Mutating a minibinder against a Rheinheimera DUF2796 protein

The target is a DUF2796 domain-containing protein from unclassified Rheinheimera.

Target sequence: MNTNRSKKCWPGKLLMATMMLAAGLAQAQQHAEHGAHQHGKASLTFVLDGNEAELVLSTAAANIVGFEHKASTDAERQQQQQQLEMLKSGSWFMLATAANCSISGQNFREEQGDANHADLYVDFQILCQAPLKLSDISFSLFSQSPALESLNVQYLVNGEAGVAELTAKNAVLKLIR

Starting minibinder: QELNDVESLIRIFKKFPSHDEEGQDIFLKMARRYLKKRKKSKAGKKAYKRFKAFVKEYRRARRERRR

Backbone model:
């Protein structure tokens, strides 16, 4: 089904929401929680390599938009548009100001499953003038998207890998001492 | 100590949520790229080869768990 209901504000993408989206290499039927489609949970990957960083978010669309059903009212279409624009802008993360970072590129991808669920992927290319001063990354995503309960973060910074789980009460990723 | 960094990286990766295969694949791709840029030294080349072998075996094991 096309999203022509609000037509003028929709960039032509087909968004279908379903009960379940299976994501995996071999269509593992019993792995319904595979991939980005997890209620309230999103995955974030961050790698800093010299002056260049990449930040990738993968998440079920419902975690960002706030509902699982297809948008059917003007309010819902407006909320969907607002939330997707917020996500694409990168306004939901802030690298420590001392690192003097800026977004130099962005790619967004929406993936429809074989059910009525969609997954979102946004990839930011980042340049930092003082990468050794990147002490933390703070996230406002939880306040902007209340349906999101946790963010699982995987990172590689200064040659060290790490993992952290962030929530609204703990929305800061600490990277260096 | 580049060798320790690779084994630490692998050890931390194994702590990632196993049900988030897409997040795992994104991390492996970005980490491989990171290590590939550091192949100039003997230690960096060894680390890159070690990580590539790990990724191959990890993906093979993941496919076999589905059978």
């Amino acid at each position: 089904m096309n999203t022509n209901r609000s037509k003028k504000c929709w960039p032509g993408k087909l968004l279908m929401a379903t009960m379940m989206l299976a994501a995996g290499l071999a269509q593992a039927q019993q792995h319904a929680e595979h991939g980005a489609h997890q209620h309230g949970k999103a995955s974030l990957t961050f790698v800093l390599d010299g002056n260049e960083a990449e930040l990738v978010l993968s998440t079920a669309a419902a975690n960002i938009v706030g509902f699982e059903h297809k948008a059917s009212t003007d309010a819902e279409r407006q909320q969907q548009q607002q939330q997707l624009e917020m996500l694409k802008s990168g306004s939901w993360f802030m690298l420590a100001t001392a690192a003097n970072c800026s977004i130099s590129g962005q790619n967004f991808r929406e993936e429809q499953g074989d059910a009525n669920h969609a997954d979102l992927y946004v990839d930011f290319q980042i340049l930092c003038q003082a990468p050794l001063k990147l002490s933390d990354i703070s996230f406002s995503l939880f306040s902007q998207s209340p349906a999101l309960e946790s963010l699982n973060v995987q990172y590689l910074v200064n040659g060290e890998a790490g993992v952290a789980e962030l929530t609204a009460k703990n929305a800061v990723l600490k990277l260096i001492r | 100590q580049e060798l320790n960094d690779v084994e630490s990286l692998i050890r931390i990766f194994k702590k990632f949520p196993s049900h988030d295969e897409e997040g795992q694949d994104i991390f492996l791709k970005m980490a491989r790229r990171y290590l590939k840029k550091r192949k100039k030294s003997k230690a960096g080349k060894k680390a890159y080869k070690r990580f590539k072998a790990f990724v191959k075996e990890y993906r093979r094991a993941r496919r076999e768990r589905r059978r």

All structures and effects described here were predicted by computer, and no binding was measured.

The first variant carried M30L in helix 2 of the binder, where methionine lay against T45, V47, E54 and V56 on the target's strands. It was predicted to bind more tightly and became the current lead. Leucine kept T45, V47 and E54 but no longer touched V56. It probably covered this partly hydrophobic patch with less flexibility to give up than methionine.

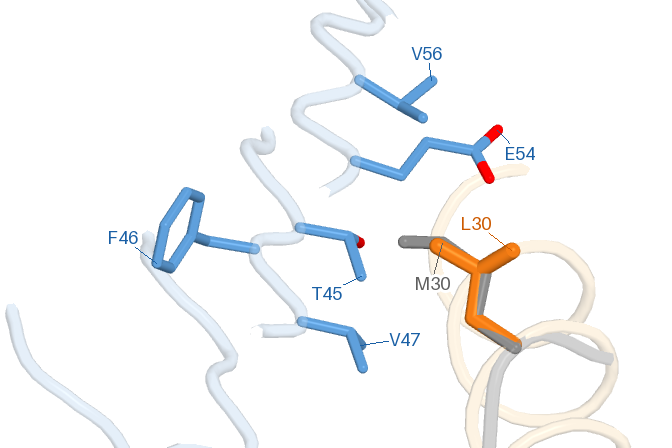
M30L near target T45, V47, E54 and V56, with the old side chain gray, the new one orange and target residues blue. Dashes in these pictures mark polar contacts in a single prediction; only those that persist from model to model count as bonds in the text.

P17S replaced a binder loop proline that only grazed target N152. Predicted binding was unchanged, and the mutation was not kept. Serine made no lasting contact with the target, suggesting that the proline's light touch had been worth little.

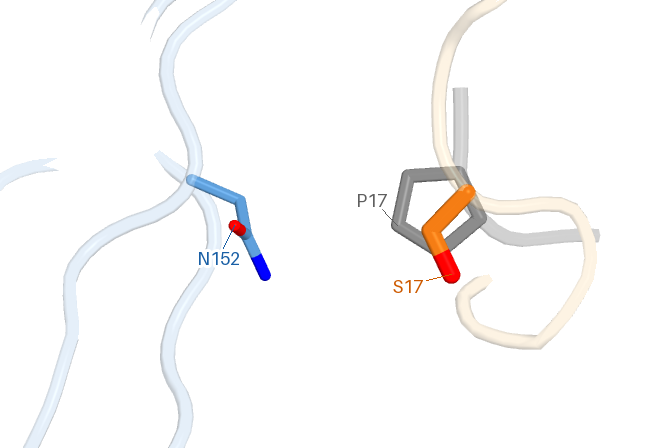
P17S beside target N152.

In binder helix 2, I26K changed an isoleucine that rested on target T45 and V56. Predicted affinity fell sharply, and the variant was dropped. It could not be placed on the target with confidence, so its contacts were unknown. A likely cause was the cost of pulling a charged amine out of water and onto a spot suited to a nonpolar side chain.

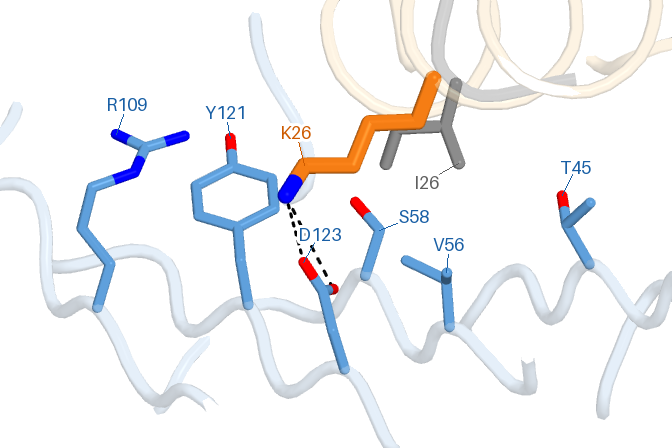
I26K with target T45, V56, S58 and Y121.

F27L altered the next binder residue, whose ring packed against target T45, Q154 and Y155. This variant was predicted to bind far more weakly and was discarded. Leucine retained T45 and Q154 but lost Y155, and the binder shifted. Helix 1 gained contacts with target G159, A161 and V163, which evidently did not compensate. The site seemed to need a larger, flatter side chain than leucine.

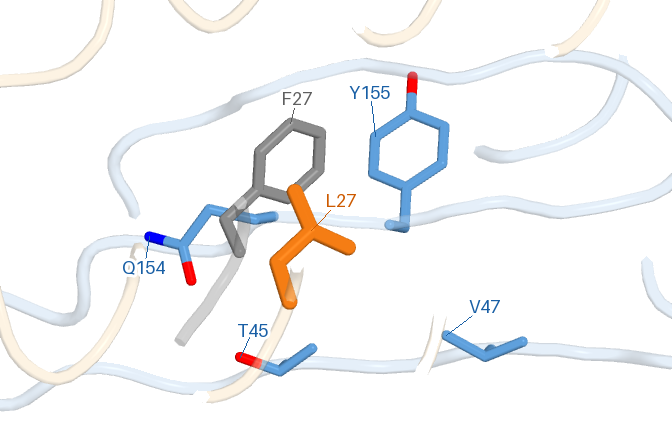
F27L with target T45, V47, Q154 and Y155.

L30V returned to the binder leucine that contacted target T45, V47 and E54. Predicted binding was greatly reduced, with no reliable placement on the target, so the current lead kept leucine. Valine is shorter than both leucine and methionine and may have failed to span the gap. It also branches next to the backbone, which suits a helix less well.

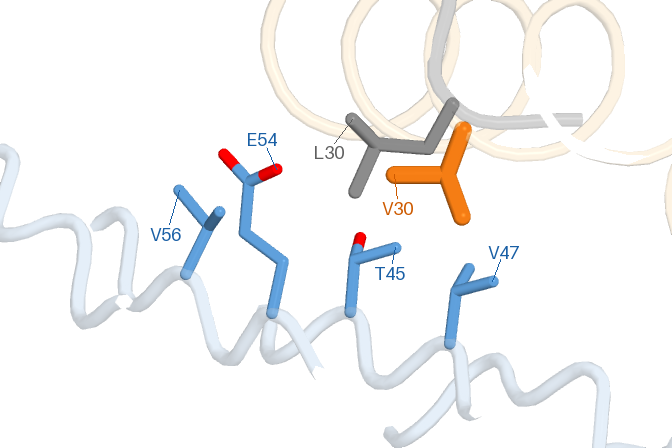
L30V laid onto the earlier design's pose, with target T45, V47, E54 and V56.

R62D reversed a charge in binder helix 3, at an arginine with no persistent target contact. Predicted affinity decreased steeply, and the mutation was rejected. Aspartate made no steady contact either, but the binder moved: its F16 left target V163, and its E22 came close to the like-charged target E111. The contacts did not explain how position 62 caused this. Aspartate may have destabilized the helix or weakened the binder's overall attraction to the target's acidic residues.

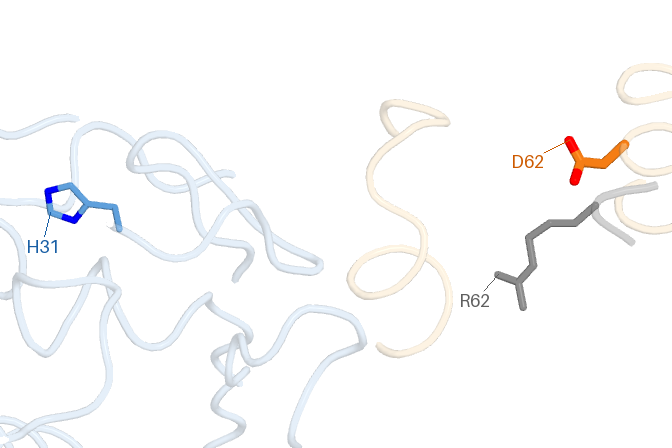
R62D with target H31.

L3A shortened a leucine near the start of binder helix 1 that touched G159 in a target loop. Predicted affinity held level, and the current lead stayed as it was. The binder shifted and alanine made no steady contact, so this bit of packing appeared dispensable.

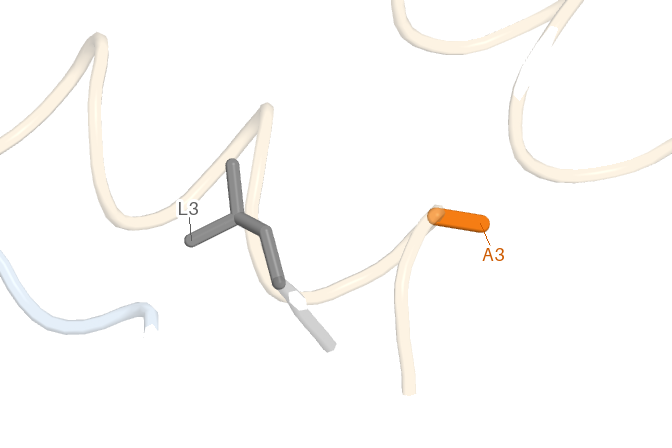
L3A with the old binder laid onto the new pose and no target residue close enough to draw.

R33K exchanged the helix 2 arginine that formed a salt bridge with target E54. There was no appreciable change in predicted binding, and arginine was retained. Lysine made the same salt bridge in a shifted pose, where binder Y34 also touched target V47. Either positive side chain seemed able to serve the glutamate.

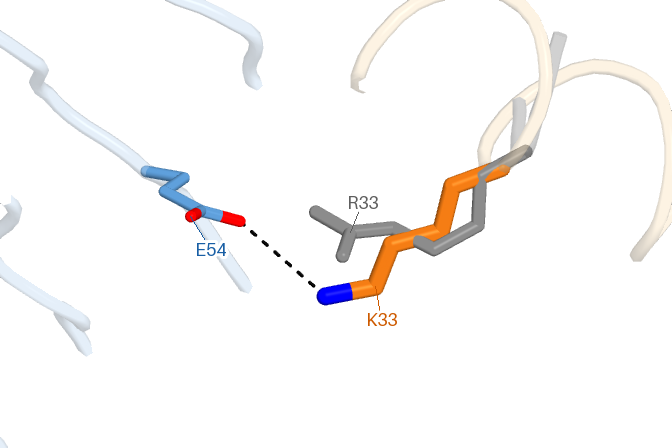
R33K opposite target E54.

I12A trimmed a residue in binder helix 1 that sat against target A161 and G162. Predicted affinity rose, and this variant became the current lead. Alanine still touched both residues. As the binder resettled, its S8 formed a hydrogen bond to the backbone of target A161 and its K15 packed on target V163. Alanine and glycine make a low, flat stretch of strand, and a small side chain probably let the helix lie closer to it.

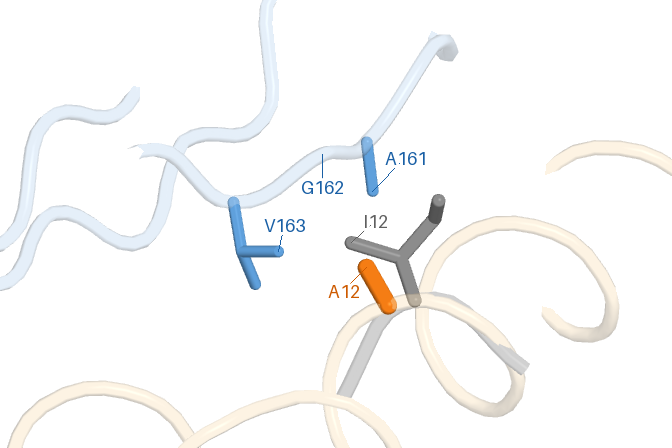
I12A with the old binder laid onto the new pose, beside target A161, G162 and V163.

R66K changed an arginine at the end of binder helix 3 that had no regular contact with the target. Predicted binding was unchanged, and the mutation was set aside. The pose shifted, but lysine found no steady partner either. Keeping the charge at a position outside the interface presumably altered little.

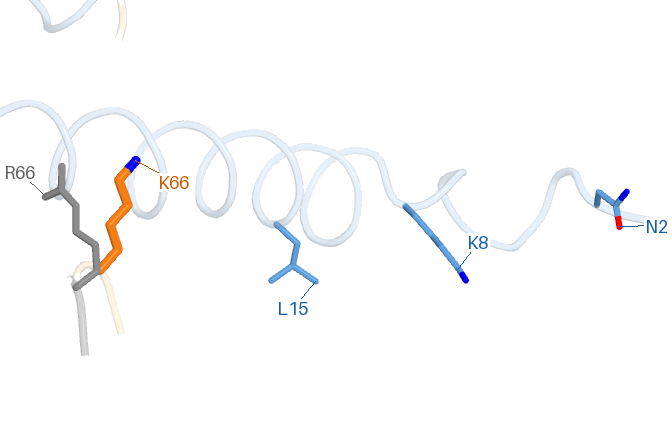
R66K with target N2, K8 and L15.

Also in binder helix 3, E57R reversed the charge of a glutamate that made no stable target contact. The variant was predicted to bind about as tightly as the current lead and was not adopted. The binder moved, yet arginine did not engage the target. Extra positive charge alone did not appear to help at this position.

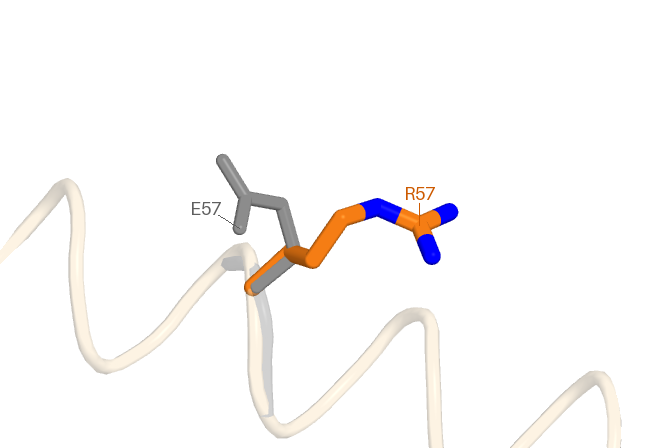
E57R with the old binder laid onto the new pose and no target residue within drawing distance.

L9I swapped the helix 1 leucine that packed against target L156 for its isomer. Predicted binding was improved, and the variant became the current lead, now carrying M30L, I12A and L9I. Isoleucine still rested on L156, while the pose shifted and binder D20 lost its hydrogen bond to target S43. These contacts did not account for the gain, although the different branching may have fitted L156 more snugly.

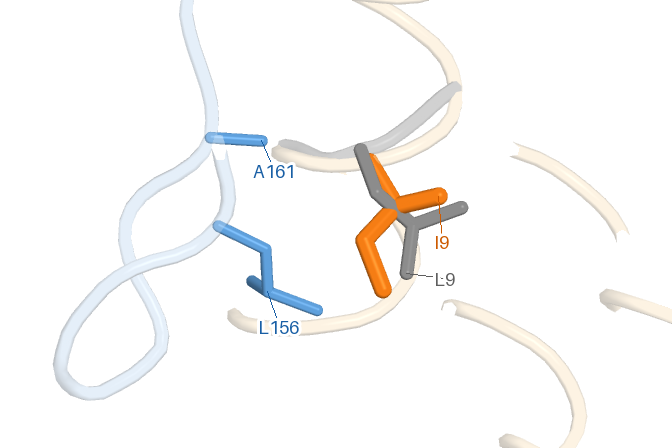
L9I with the old binder laid onto the new pose, beside target L156 and A161.

R66K was then tried on this lead, in which the binder's arginine still had no steady target partner. Predicted affinity stayed about the same, and arginine remained. Lysine again made no lasting contact, but a shift in pose restored the hydrogen bond from binder D20 to target S43. Its return without a clear benefit suggested that this bond contributed little.

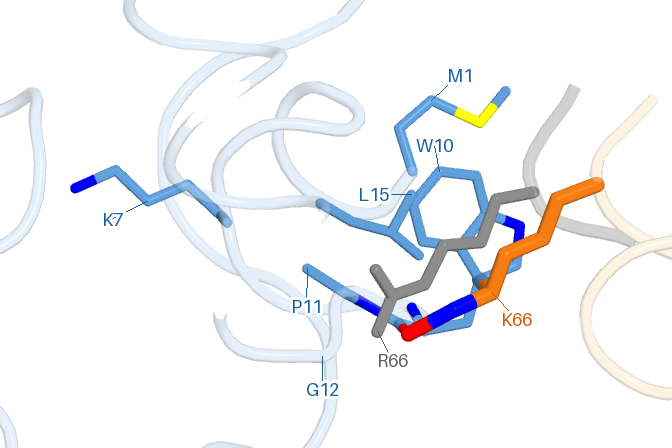
R66K with target M1, K7, W10 and L15.

E22K reversed the charge of a residue in binder helix 2 that lay against target Y121. Predicted binding was essentially unchanged, so the mutation was not carried forward. In a shifted pose, lysine formed a salt bridge with target D119 in place of the Y121 contact. The trade may have been roughly even, since salt bridges must compete with water and often add little.

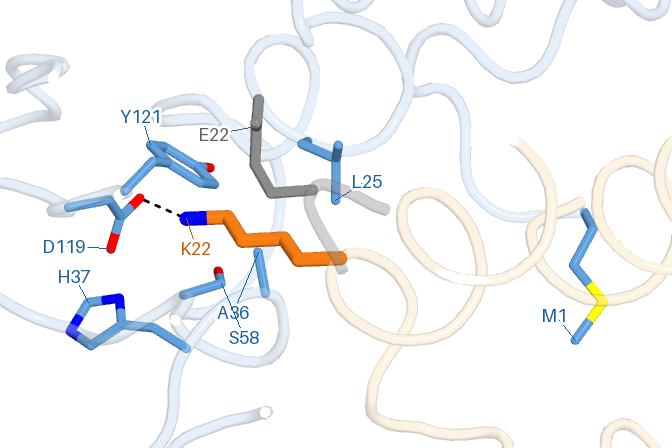
E22K with target S58, D119 and Y121.

K15A cut back the helix 1 lysine that packed on target V163. Predicted affinity neither rose nor fell appreciably, and lysine was kept. Alanine still touched V163, and with a shift of the binder its Y34 packed against target G159. The contact at position 15 apparently needed neither the length nor the charge of lysine.

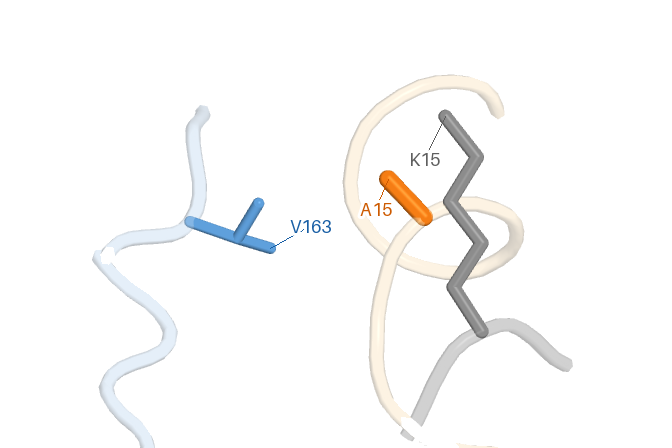
K15A beside target V163.

The best design overall combined M30L, I12A and L9I. It was predicted to bind far more tightly than the starting minibinder, with a confidently modelled interface.

Final minibinder: QELNDVESIIRAFKKFPSHDEEGQDIFLKLARRYLKKRKKSKAGKKAYKRFKAFVKEYRRARRERRR

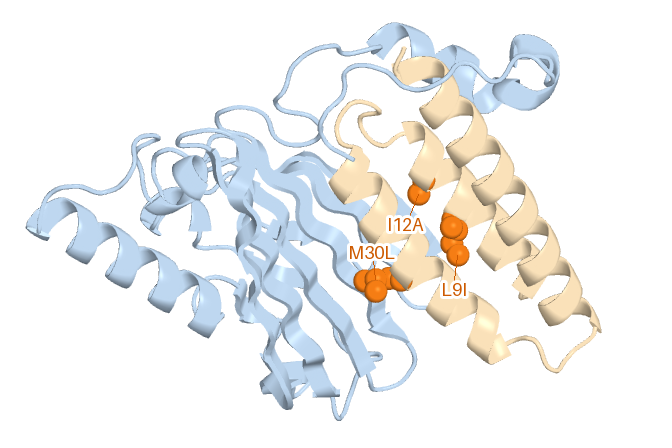
The final complex, with the target pale blue, the binder pale orange and side chains that differ from the start as orange spheres.

For this target, the predictions favored a nonpolar face on binder helix 2 laid across the target's strands. They favored isoleucine at 26 over target T45 and V56, phenylalanine at 27 against T45 and Q154, and leucine at 30 over V47 and E54. On binder helix 1, they preferred isoleucine at 9 against target L156 and a small residue, alanine, at 12 against A161 and G162. That arrangement left room for binder S8 to hydrogen-bond to the target backbone.

Further along helix 2, positive side chains complemented an acidic patch. Arginine or lysine at binder position 33 paired with target E54, binder K37 with D49 and E52, and binder R38 with D49. Binder Y34 lay against target D49 and L156 and hydrogen-bonded to the backbone of G159, while the binder's F16 covered target N152 to Q154 and V163. Positions 16, 34, 37 and 38 were never mutated, so their importance was inferred from contacts alone.

The substitutions tried at binder positions 3, 15, 17, 22, 57 and 66 made little difference. The predictions argued against a positive charge at 26, against shrinking 27 to leucine or 30 to valine, and against aspartate at 62, even though that position had no steady contact with the target.